Scientist: How does the starting minibinder sit on its target, a nucleoside 2-deoxyribosyltransferase from Colletotrichum?

The target sequence: MENAPSNPSKVICPLERPPATPTTGKSVFLAGTTSKGDWRKHLADSVSHLPVIIFNPFRPDWDSTWREDVSDERFRDQVEWELEMQERADIIVVFFEQDTEAHISLLELGLCARSGKAIVACSERYKKRGNVQAVCARYGIPLVANLESLQKELVSRLGAPSLDA

The starting design: SKEKGEKLYEKYKEKIVKIIKEKAKDNGPDEEELMDKMELEMSVGRLFLEDGDAKMFKYYLDSFIAYLKSLN

Modelled complex:
């Protein structure tokens, strides 16, 4: 059992904590809207053979009983976890899908725009695409249009010897 | 060149198919699932070849090959 091969990647779900001792792999926070296609699972699966830590904020148990207010302990704990993992992450992916409001994703982009850690994918049909374009251009953030290009950009960041550049 | 990139692509695809079939024998991982994952990883890898970045293509696909070889 312990000697069986396993994925080099590790997915950290909400309220879980990463290992106290950092691994040799980089960490990635998956910000962005939730869609029916579960893009976060798709992206995580595509890099599962790489030594990467994925902070995945998706919660299948999110429903209309959650109040989006800090007085709701479930909501508060989730948001605090998200903020902490974004601070810890080496890379922050932000994905803007068409037909979504993405209010929190816009906030998250603003919080990380100057960090040098962001990679953004934004659908051609996202309603606030222009604001995303402008922010990315100003702060030198890679901006791509779809999930496949986002996967390529992420792989490039995970494999690059950035300290040698 | 495009010719060198397509030769490299096909070389890797052939190698990966062979490994998947070997690993999917009796009680092994589901062959269809591994073939689907290969198509995804190869499609992402091709984007690097189209950019002329054979080094990143090899890095990405060699990592996938190592993963496949690690399966029971």
């Amino acid at each position: 059992m312990e000697n069986a091969p396993s994925n080099p990647s590790k997915v950290i779900c909400p309220l879980e904590r990463p290992p106290a001792t950092p691994t040799t792999g980089k960490s990635v926070f998956l910000a962005g809207t939730t869609s029916k296609g579960d893009w976060r699972k798709h992206l995580a699966d595509s890099v599962s053979h790489l030594p990467v830590i994925i902070f995945n904020p998706f919660r299948p148990d999110w429903d209309s009983t959650w109040r989006e207010d800090v007085s709701d302990e479930r909501f508060r704990d989730q948001v605090e976890w998200e903020l902490e993992m974004q601070e810890r992450a080496d890379i922050i992916v932000v994905f803007f899908e068409q037909d979504t409001e993405a209010h929190i994703s816009l906030l998250e982009l603003g919080l990380c725009a100057r960090s040098g850690k962001a990679i953004v994918a934004c659908s051609e049909r996202y309603k606030k695409r222009g604001n995303v374009q402008a922010v990315c251009a100003r702060y030198g953030i890679p901006l791509v249009a779809n999930l496949e290009s986002l996967q390529k950009e992420l792989v490039s960041r995970l494999g690059a010897p950035s300290l040698d550049a | 060149s495009k010719e060198k990139g397509e030769k490299l692509y096909e070389k890797y695809k052939e190698k990966i198919v062979k490994i998947i079939k070997e690993k999917a024998k009796d009680n092994g991982p589901d062959e269809e699932e591994l073939m689907d994952k290969m198509e995804l990883e190869m499609s992402v890898g091709r984007l690097f070849l189209e950019d002329g970045d054979a080094k990143m293509f090899k890095y990405y696909l060699d990592s996938f090959i190592a993963y496949l070889k690690s399966l029971n």

Colleague: All structures and binding outcomes here are computed from modeled complexes, not measured. The binder lays its second and third helices across two target patches. Binder residues K37, L40, E41, Y60, F64 and Y67 gather around target S46 and H49, while binder V44, L47, F48, D51 and M56 meet the target helix carrying K152 and V155. Each variant adds substitutions to the incumbent, the best binder so far.

Scientist: What does L47S/S70W do? L47 rests against target E148 and K152, and S70 against target P5.

Colleague: It underperforms the starting design in silico, with no reliable pose. Serine may lose leucine's cover of the target side chains' carbon stems, or tryptophan may crowd the target loop.

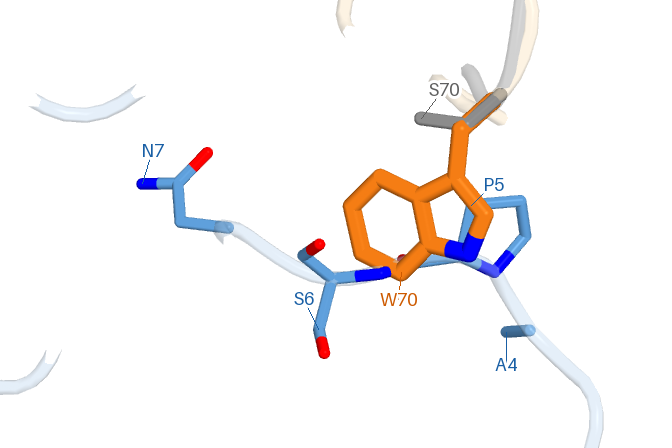
S70W, overlaid on the earlier pose, near target A4, P5, S6 and N7, with the old side chain gray, the new one orange and target residues blue. The close-ups each come from a single predicted structure, whose polar contacts are dashed; the description keeps to bonds found in a majority of the models.

Scientist: And L40P/Y60Q? L40 touches target H42 and S46. Y60 hydrogen-bonds with target S46 and H49 and lies against H49, L50 and V155.

Colleague: This variant underperforms in silico, and its placement is uncertain. Glutamine probably cannot replace a ring that spans both patches, although the proline's share is unknown.

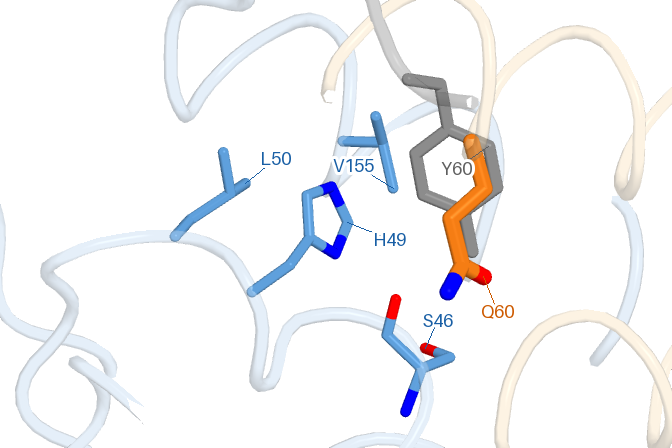
Y60Q among target S46, H49, L50 and V155.

Scientist: E41 leans on target S46 and H49, and L47 on target E148 and K152. What about E41Q/L47E?

Colleague: In silico it underperforms, without settling into a convincing complex. A glutamate at 47 may be repelled by target E148.

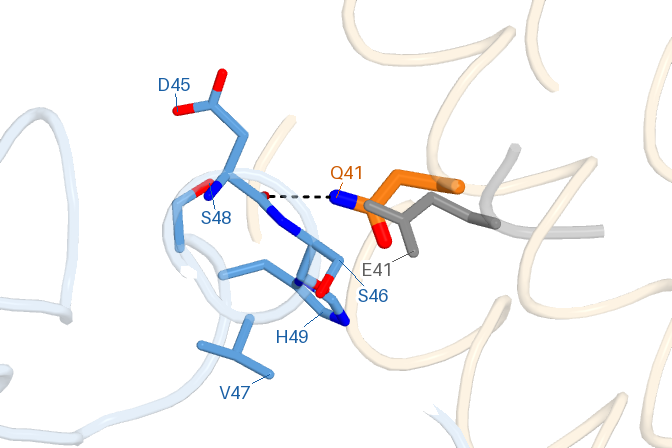
E41Q beside target D45 through H49.

Scientist: How does S43Y/M56H fare? S43 only grazes target E148, while M56 contacts target V155.

Colleague: The pair underperforms in silico and yields no dependable pose. Tyrosine could be too bulky, or polar histidine could be a poor partner for valine.

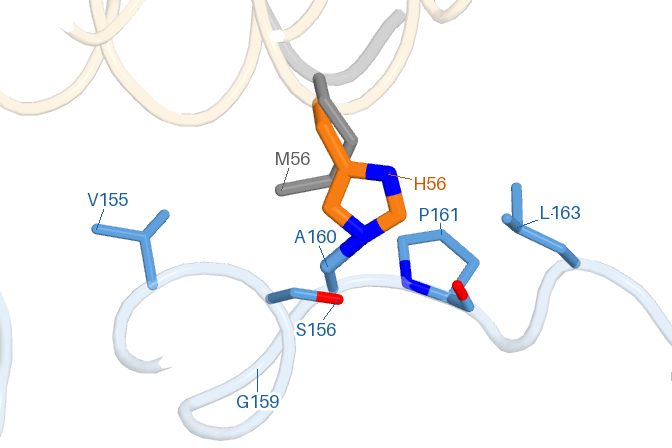
M56H near target V155, S156 and G159.

Scientist: Consider P29F/L40P. P29 sits in a loop with no lasting target contact, and L40 touches target H42 and S46.

Colleague: It outperforms the starting design in silico by a wide margin and becomes the incumbent. Neither new residue holds a steady contact. Binder S63 and the F64 backbone gain hydrogen bonds to target H49, while the Y60 backbone loses its bond there, and binder K37 releases target D45 and S48. Proline disrupts helical hydrogen bonding and may reseat the binder, but neither substitution can be credited alone.

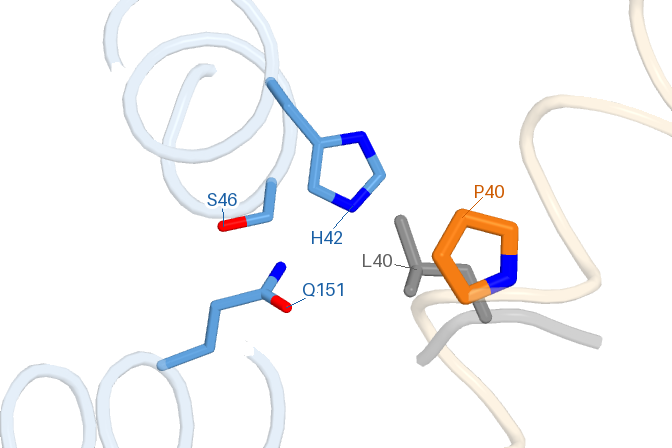
L40P near target H42, S46 and Q151.

Scientist: From that incumbent, what about P40L/Y59F? P40 has no steady partner, and Y59 lies against target L50 and G159.

Colleague: It underperforms heavily in silico. L40 meets target D45 and S46, and F59 keeps G159 but loses L50. Binder K37 regains its bonds, but binder S43 loses its bond to target E148, and S63 its bond to the target H49 backbone. The binder may slip toward its earlier seating, or miss the tyrosine hydroxyl.

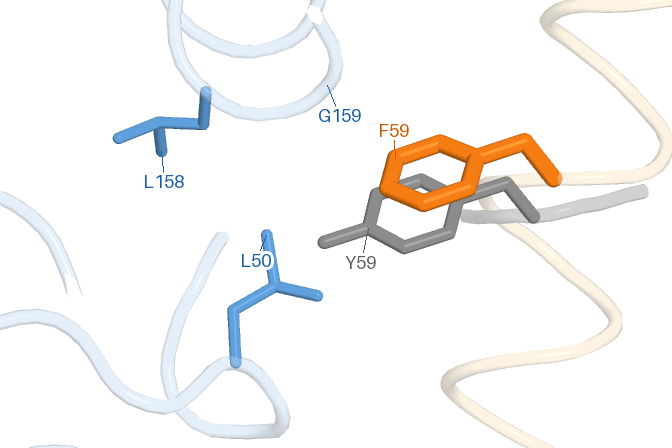
Y59F beside target L50, L158 and G159.

Scientist: And P40R/E41Q? P40 is unengaged, while E41 touches target S46 and now hydrogen-bonds to target H49.

Colleague: That underperforms by a large margin in silico. With no trustworthy pose, the contacts cannot say which substitution is responsible.

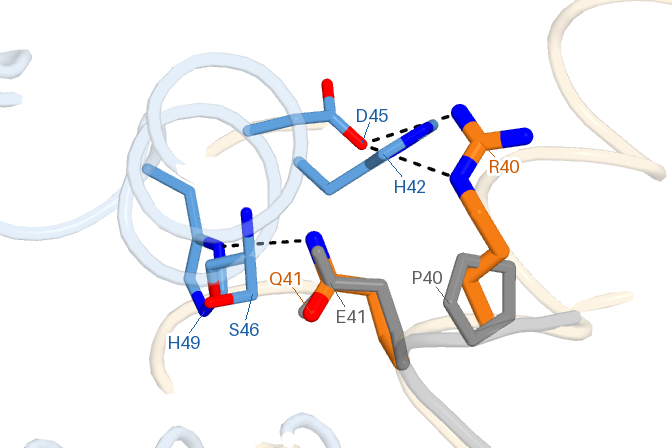
P40R/E41Q near target H42, D45, S46 and H49.

Scientist: E41Y/F64H replaces residues that both touch and hydrogen-bond to target H49, F64 through its backbone. What happens?

Colleague: It underperforms the incumbent in silico. Y41 bonds to target S48 and the D45 backbone, and H64 still touches H49. However, binder positions 41, 63 and 64 stop bonding to H49, and binder Y60 leaves target L50. The new bonds apparently do not offset the losses.

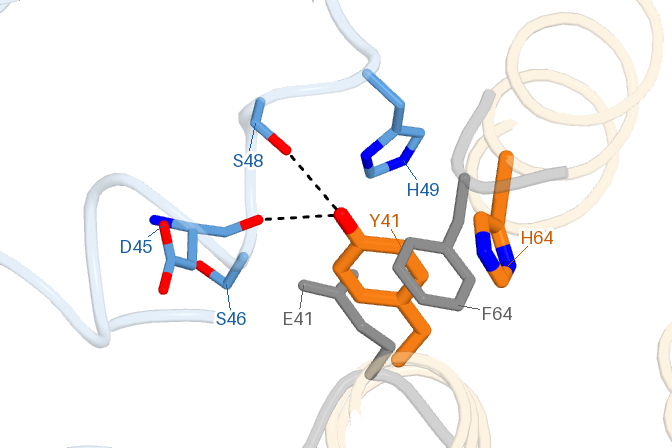
E41Y/F64H with target D45, S46, S48 and H49.

Scientist: What of M56L/F64Y, where M56 rests on target V155 and F64 on target H49?

Colleague: In silico it underperforms sharply, leaving the binder's position unresolved. Both substitutions look conservative, but leucine's branching or tyrosine's hydroxyl may upset a close fit.

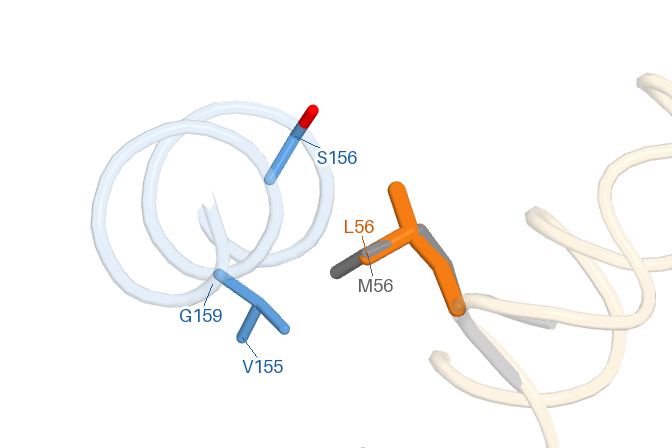
M56L, overlaid on the earlier pose, near target V155, S156 and G159.

Scientist: How about E41H/F64Y? Both old residues hold target H49.

Colleague: The variant underperforms in silico. H41 bonds to H49 but no longer touches target S46, and Y64 meets H49 without the backbone bond. Binder Y60 regains its backbone bond to H49 and loses target L50, while binder S63 loses its H49 bonds. This may be a poorer arrangement around the histidine.

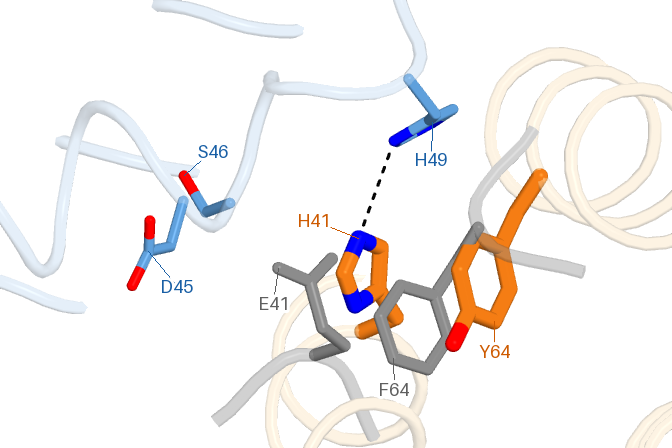
E41H/F64Y beside target D45, S46 and H49.

Scientist: V44 sits against target Q151 and K152, and F64 against target H49. What does V44F/F64Y give?

Colleague: It underperforms greatly in silico. F44 extends to target V155, Y64 stays on H49, and binder Y59 reaches target L158. Yet binder E41 and S43 lose their hydrogen bonds, and binder F48 leaves target S156. The larger ring at 44 may wedge the helix away from those partners.

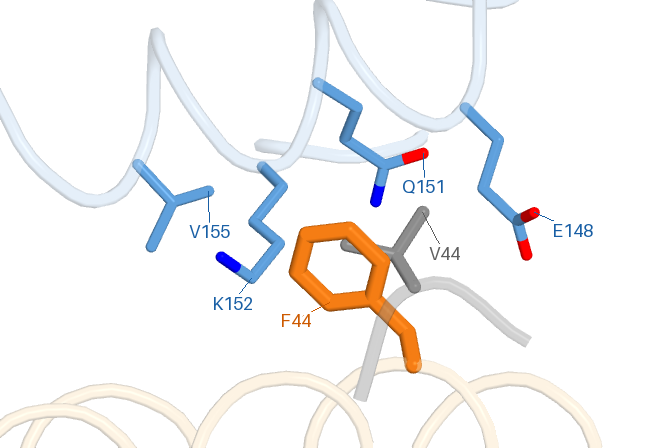
V44F among target E148, Q151, K152 and V155.

Scientist: And E41D/A66L? E41 bonds to target H49, and A66 has no regular target contact.

Colleague: This pair underperforms substantially in silico, and no clear pose emerges. Aspartate keeps the charge but is shorter, so it may fall short of H49. An effect of L66 cannot be excluded.

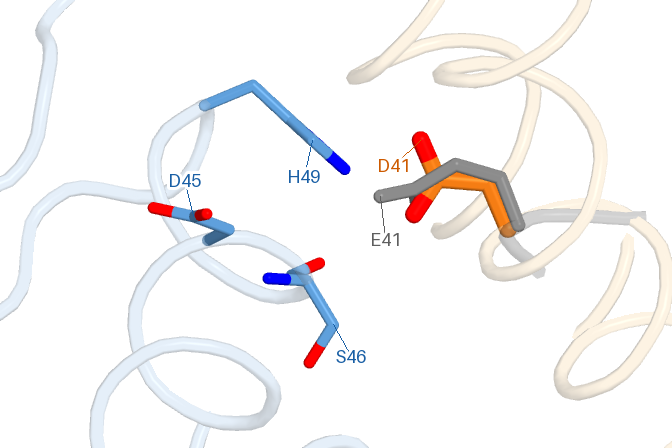
E41D, overlaid on the earlier pose, near target D45, S46 and H49.

Scientist: What about L47K/F64S? L47 covers target E148 and K152, and F64 lies on target H49.

Colleague: It underperforms by a long way in silico, with no reliable placement. Lysine may be repelled by K152, and serine offers H49 no ring to lie against.

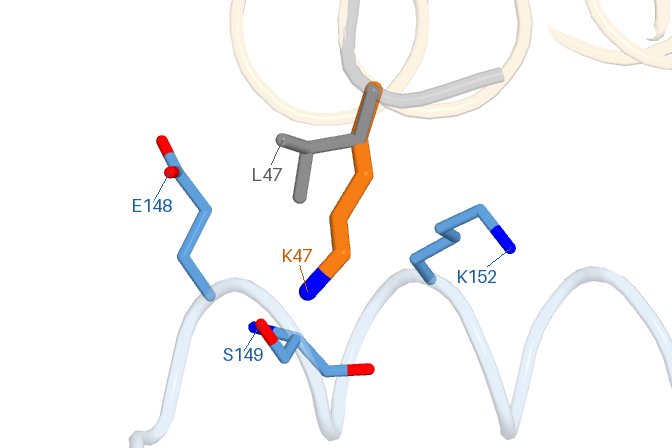
L47K, overlaid on the earlier pose, near target E148, S149 and K152.

Scientist: E41H/D62N alters a partner of target H49 along with D62, which has no steady contact. How does it compare?

Colleague: In silico it underperforms severely, and its pose is uncertain. Histidine at 41 costs less when paired with F64Y, so removing the charge at 62 may matter, though no contact explains why.

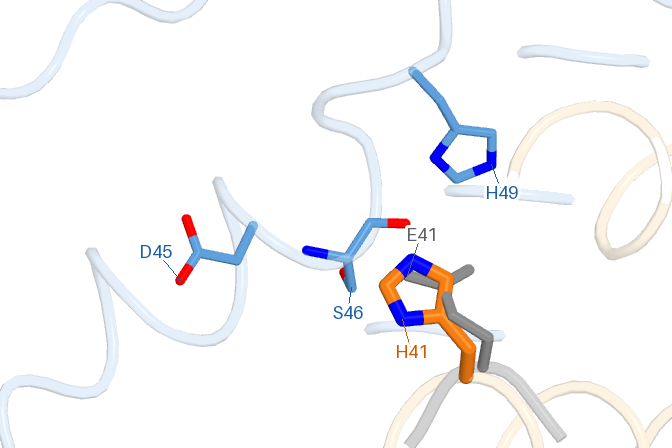
E41H beside target D45, S46 and H49.

Scientist: And P40R/V44F? P40 has no stable partner, and V44 meets target Q151 and K152.

Colleague: It underperforms strongly in silico and forms no convincing complex. Both substitutions add bulk to one face of the second helix, which may prevent close seating.

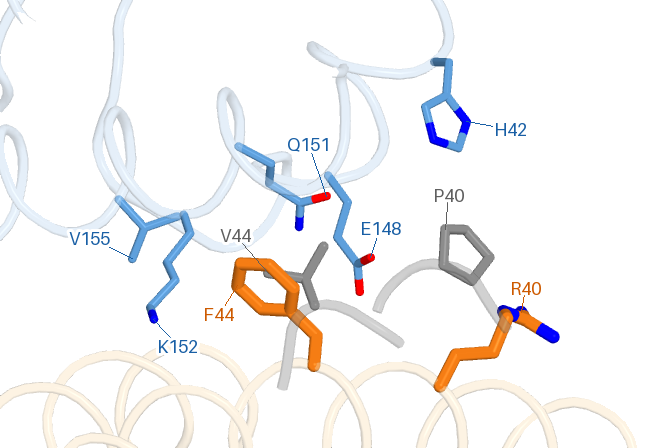
P40R/V44F with target H42, E148, Q151, K152 and V155.

Scientist: What about P40L/E41R? P40 is unengaged, and E41 touches target S46 and bonds to target H49.

Colleague: By a large margin, it outperforms the incumbent in silico and replaces it. L40 rests on target D45 and S46. R41 keeps the S46 contact and H49 bond, and adds hydrogen bonds to target S48 and the D45 backbone. Binder F29 and L71 reach target P5, and binder Y67 reaches target P8. Binder Y59 and Y60 leave target L50, and S63 loses its bond to the target H49 backbone.

Arginine's long, donor-rich side chain plausibly suits these oxygen atoms, and its charge complements nearby D45. Because P40L fares poorly alongside Y59F, R41 is the likelier contributor, but no variant isolates it.

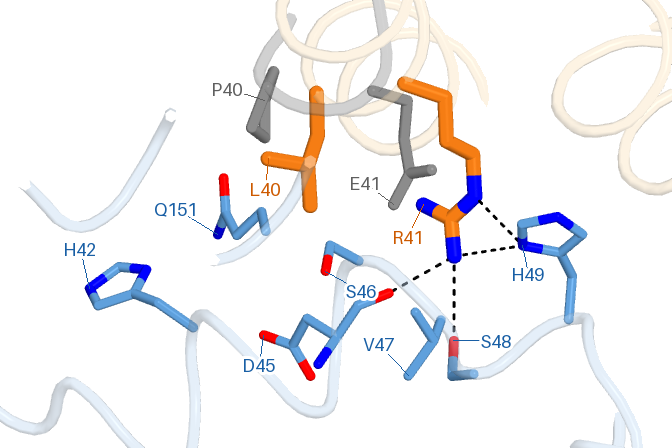
P40L/E41R with target H42, D45, S46, S48 and H49.

Scientist: On this incumbent, what does L47Y/Y60T do? L47 contacts target E148 and K152. Y60 bonds to the target S46 backbone and touches H49 and V155.

Colleague: It underperforms drastically in silico, without a dependable pose. Threonine is probably too short to bridge the patches, and tyrosine may fit poorly at 47.

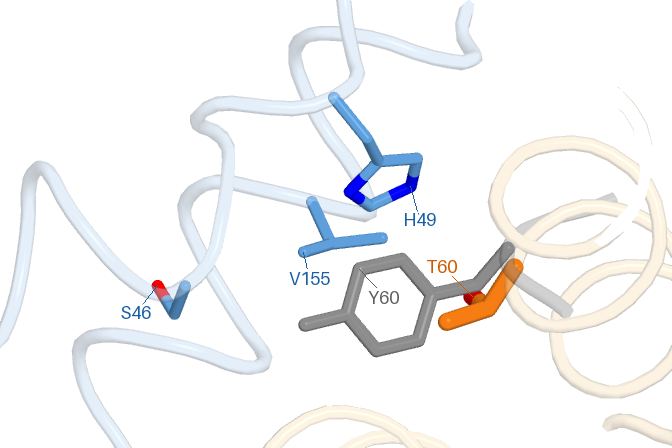
Y60T, overlaid on the earlier pose, near target S46, H49 and V155.

Scientist: And R41Q/V44F? R41 bonds to target D45, S48 and H49, while V44 rests on target Q151 and K152.

Colleague: The variant underperforms by a wide gap in silico, and its placement is unresolved. Glutamine lacks arginine's reach and charge, and phenylalanine may again be too large.

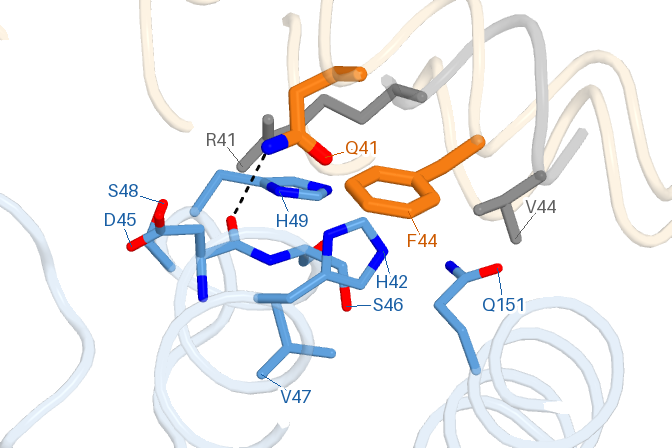
R41Q/V44F near target D45, S46, S48, H49 and Q151.

Scientist: What happens with R41A/M56A, given those R41 bonds and M56's contact with target V155?

Colleague: It underperforms heavily in silico. Neither alanine keeps a steady contact, binder S43 and S63 lose hydrogen bonds, and binder V44 leaves target K152. Binder L34 and K37 instead meet target P5 and N7, respectively, suggesting that the binder shifts once the long side chains are gone.

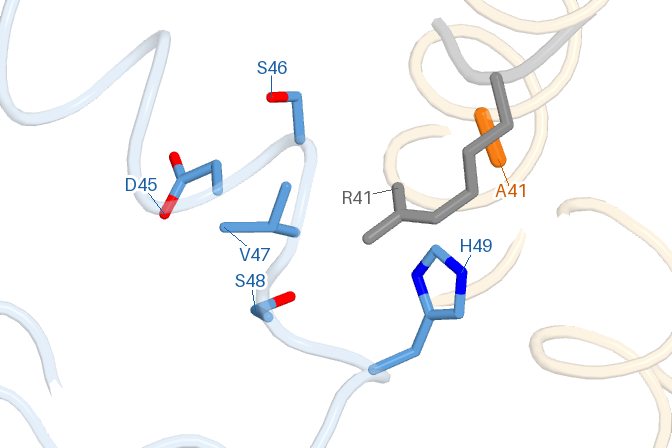
R41A beside target D45 through H49.

Scientist: Which design is best overall?

Colleague: The one produced by P40L/E41R, which far outperforms the start in silico and has a confidently predicted interface. Position 40 is leucine again, so the net change is P29F/E41R.

Its sequence: SKEKGEKLYEKYKEKIVKIIKEKAKDNGFDEEELMDKMELRMSVGRLFLEDGDAKMFKYYLDSFIAYLKSLN

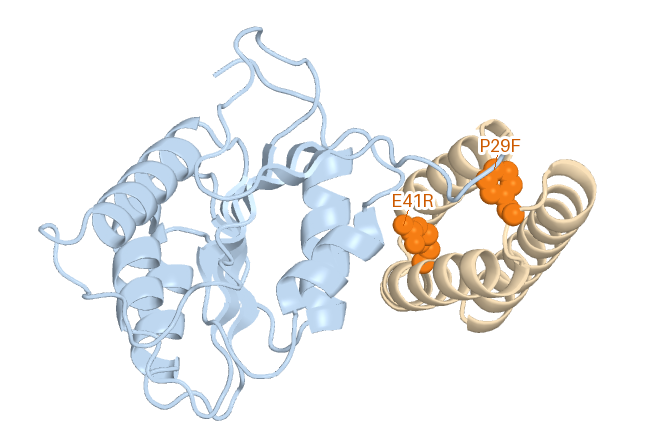
The final complex, with the target pale blue, the binder pale orange and the P29F/E41R side chains as orange spheres.

Scientist: So what does this target want from a binder?

Colleague: The predictions favor a long hydrogen-bond donor, arginine, at binder position 41, facing target D45, S48 and H49, with leucine beside it at 40. They favor surrounding H49 with binder Y60, F64 and Y67 and a small hydroxyl at S63, with Y60 also bridging to target V155.

Along the target's E148 to G159 helix, the favored binder has compact V44, nonpolar L47, F48 and M56, and aromatic Y59. These are flanked by S43 bonding to target E148 and D51 forming a salt bridge with target K152. Binder F29 and L71 add nonpolar contact with target P5.

The predictions disfavor variants that shorten 41 or 60, put arginine at 40 or phenylalanine at 44, make 47 polar or charged, or replace M56 or F64. Because the substitutions come in pairs, each of these preferences remains an inference.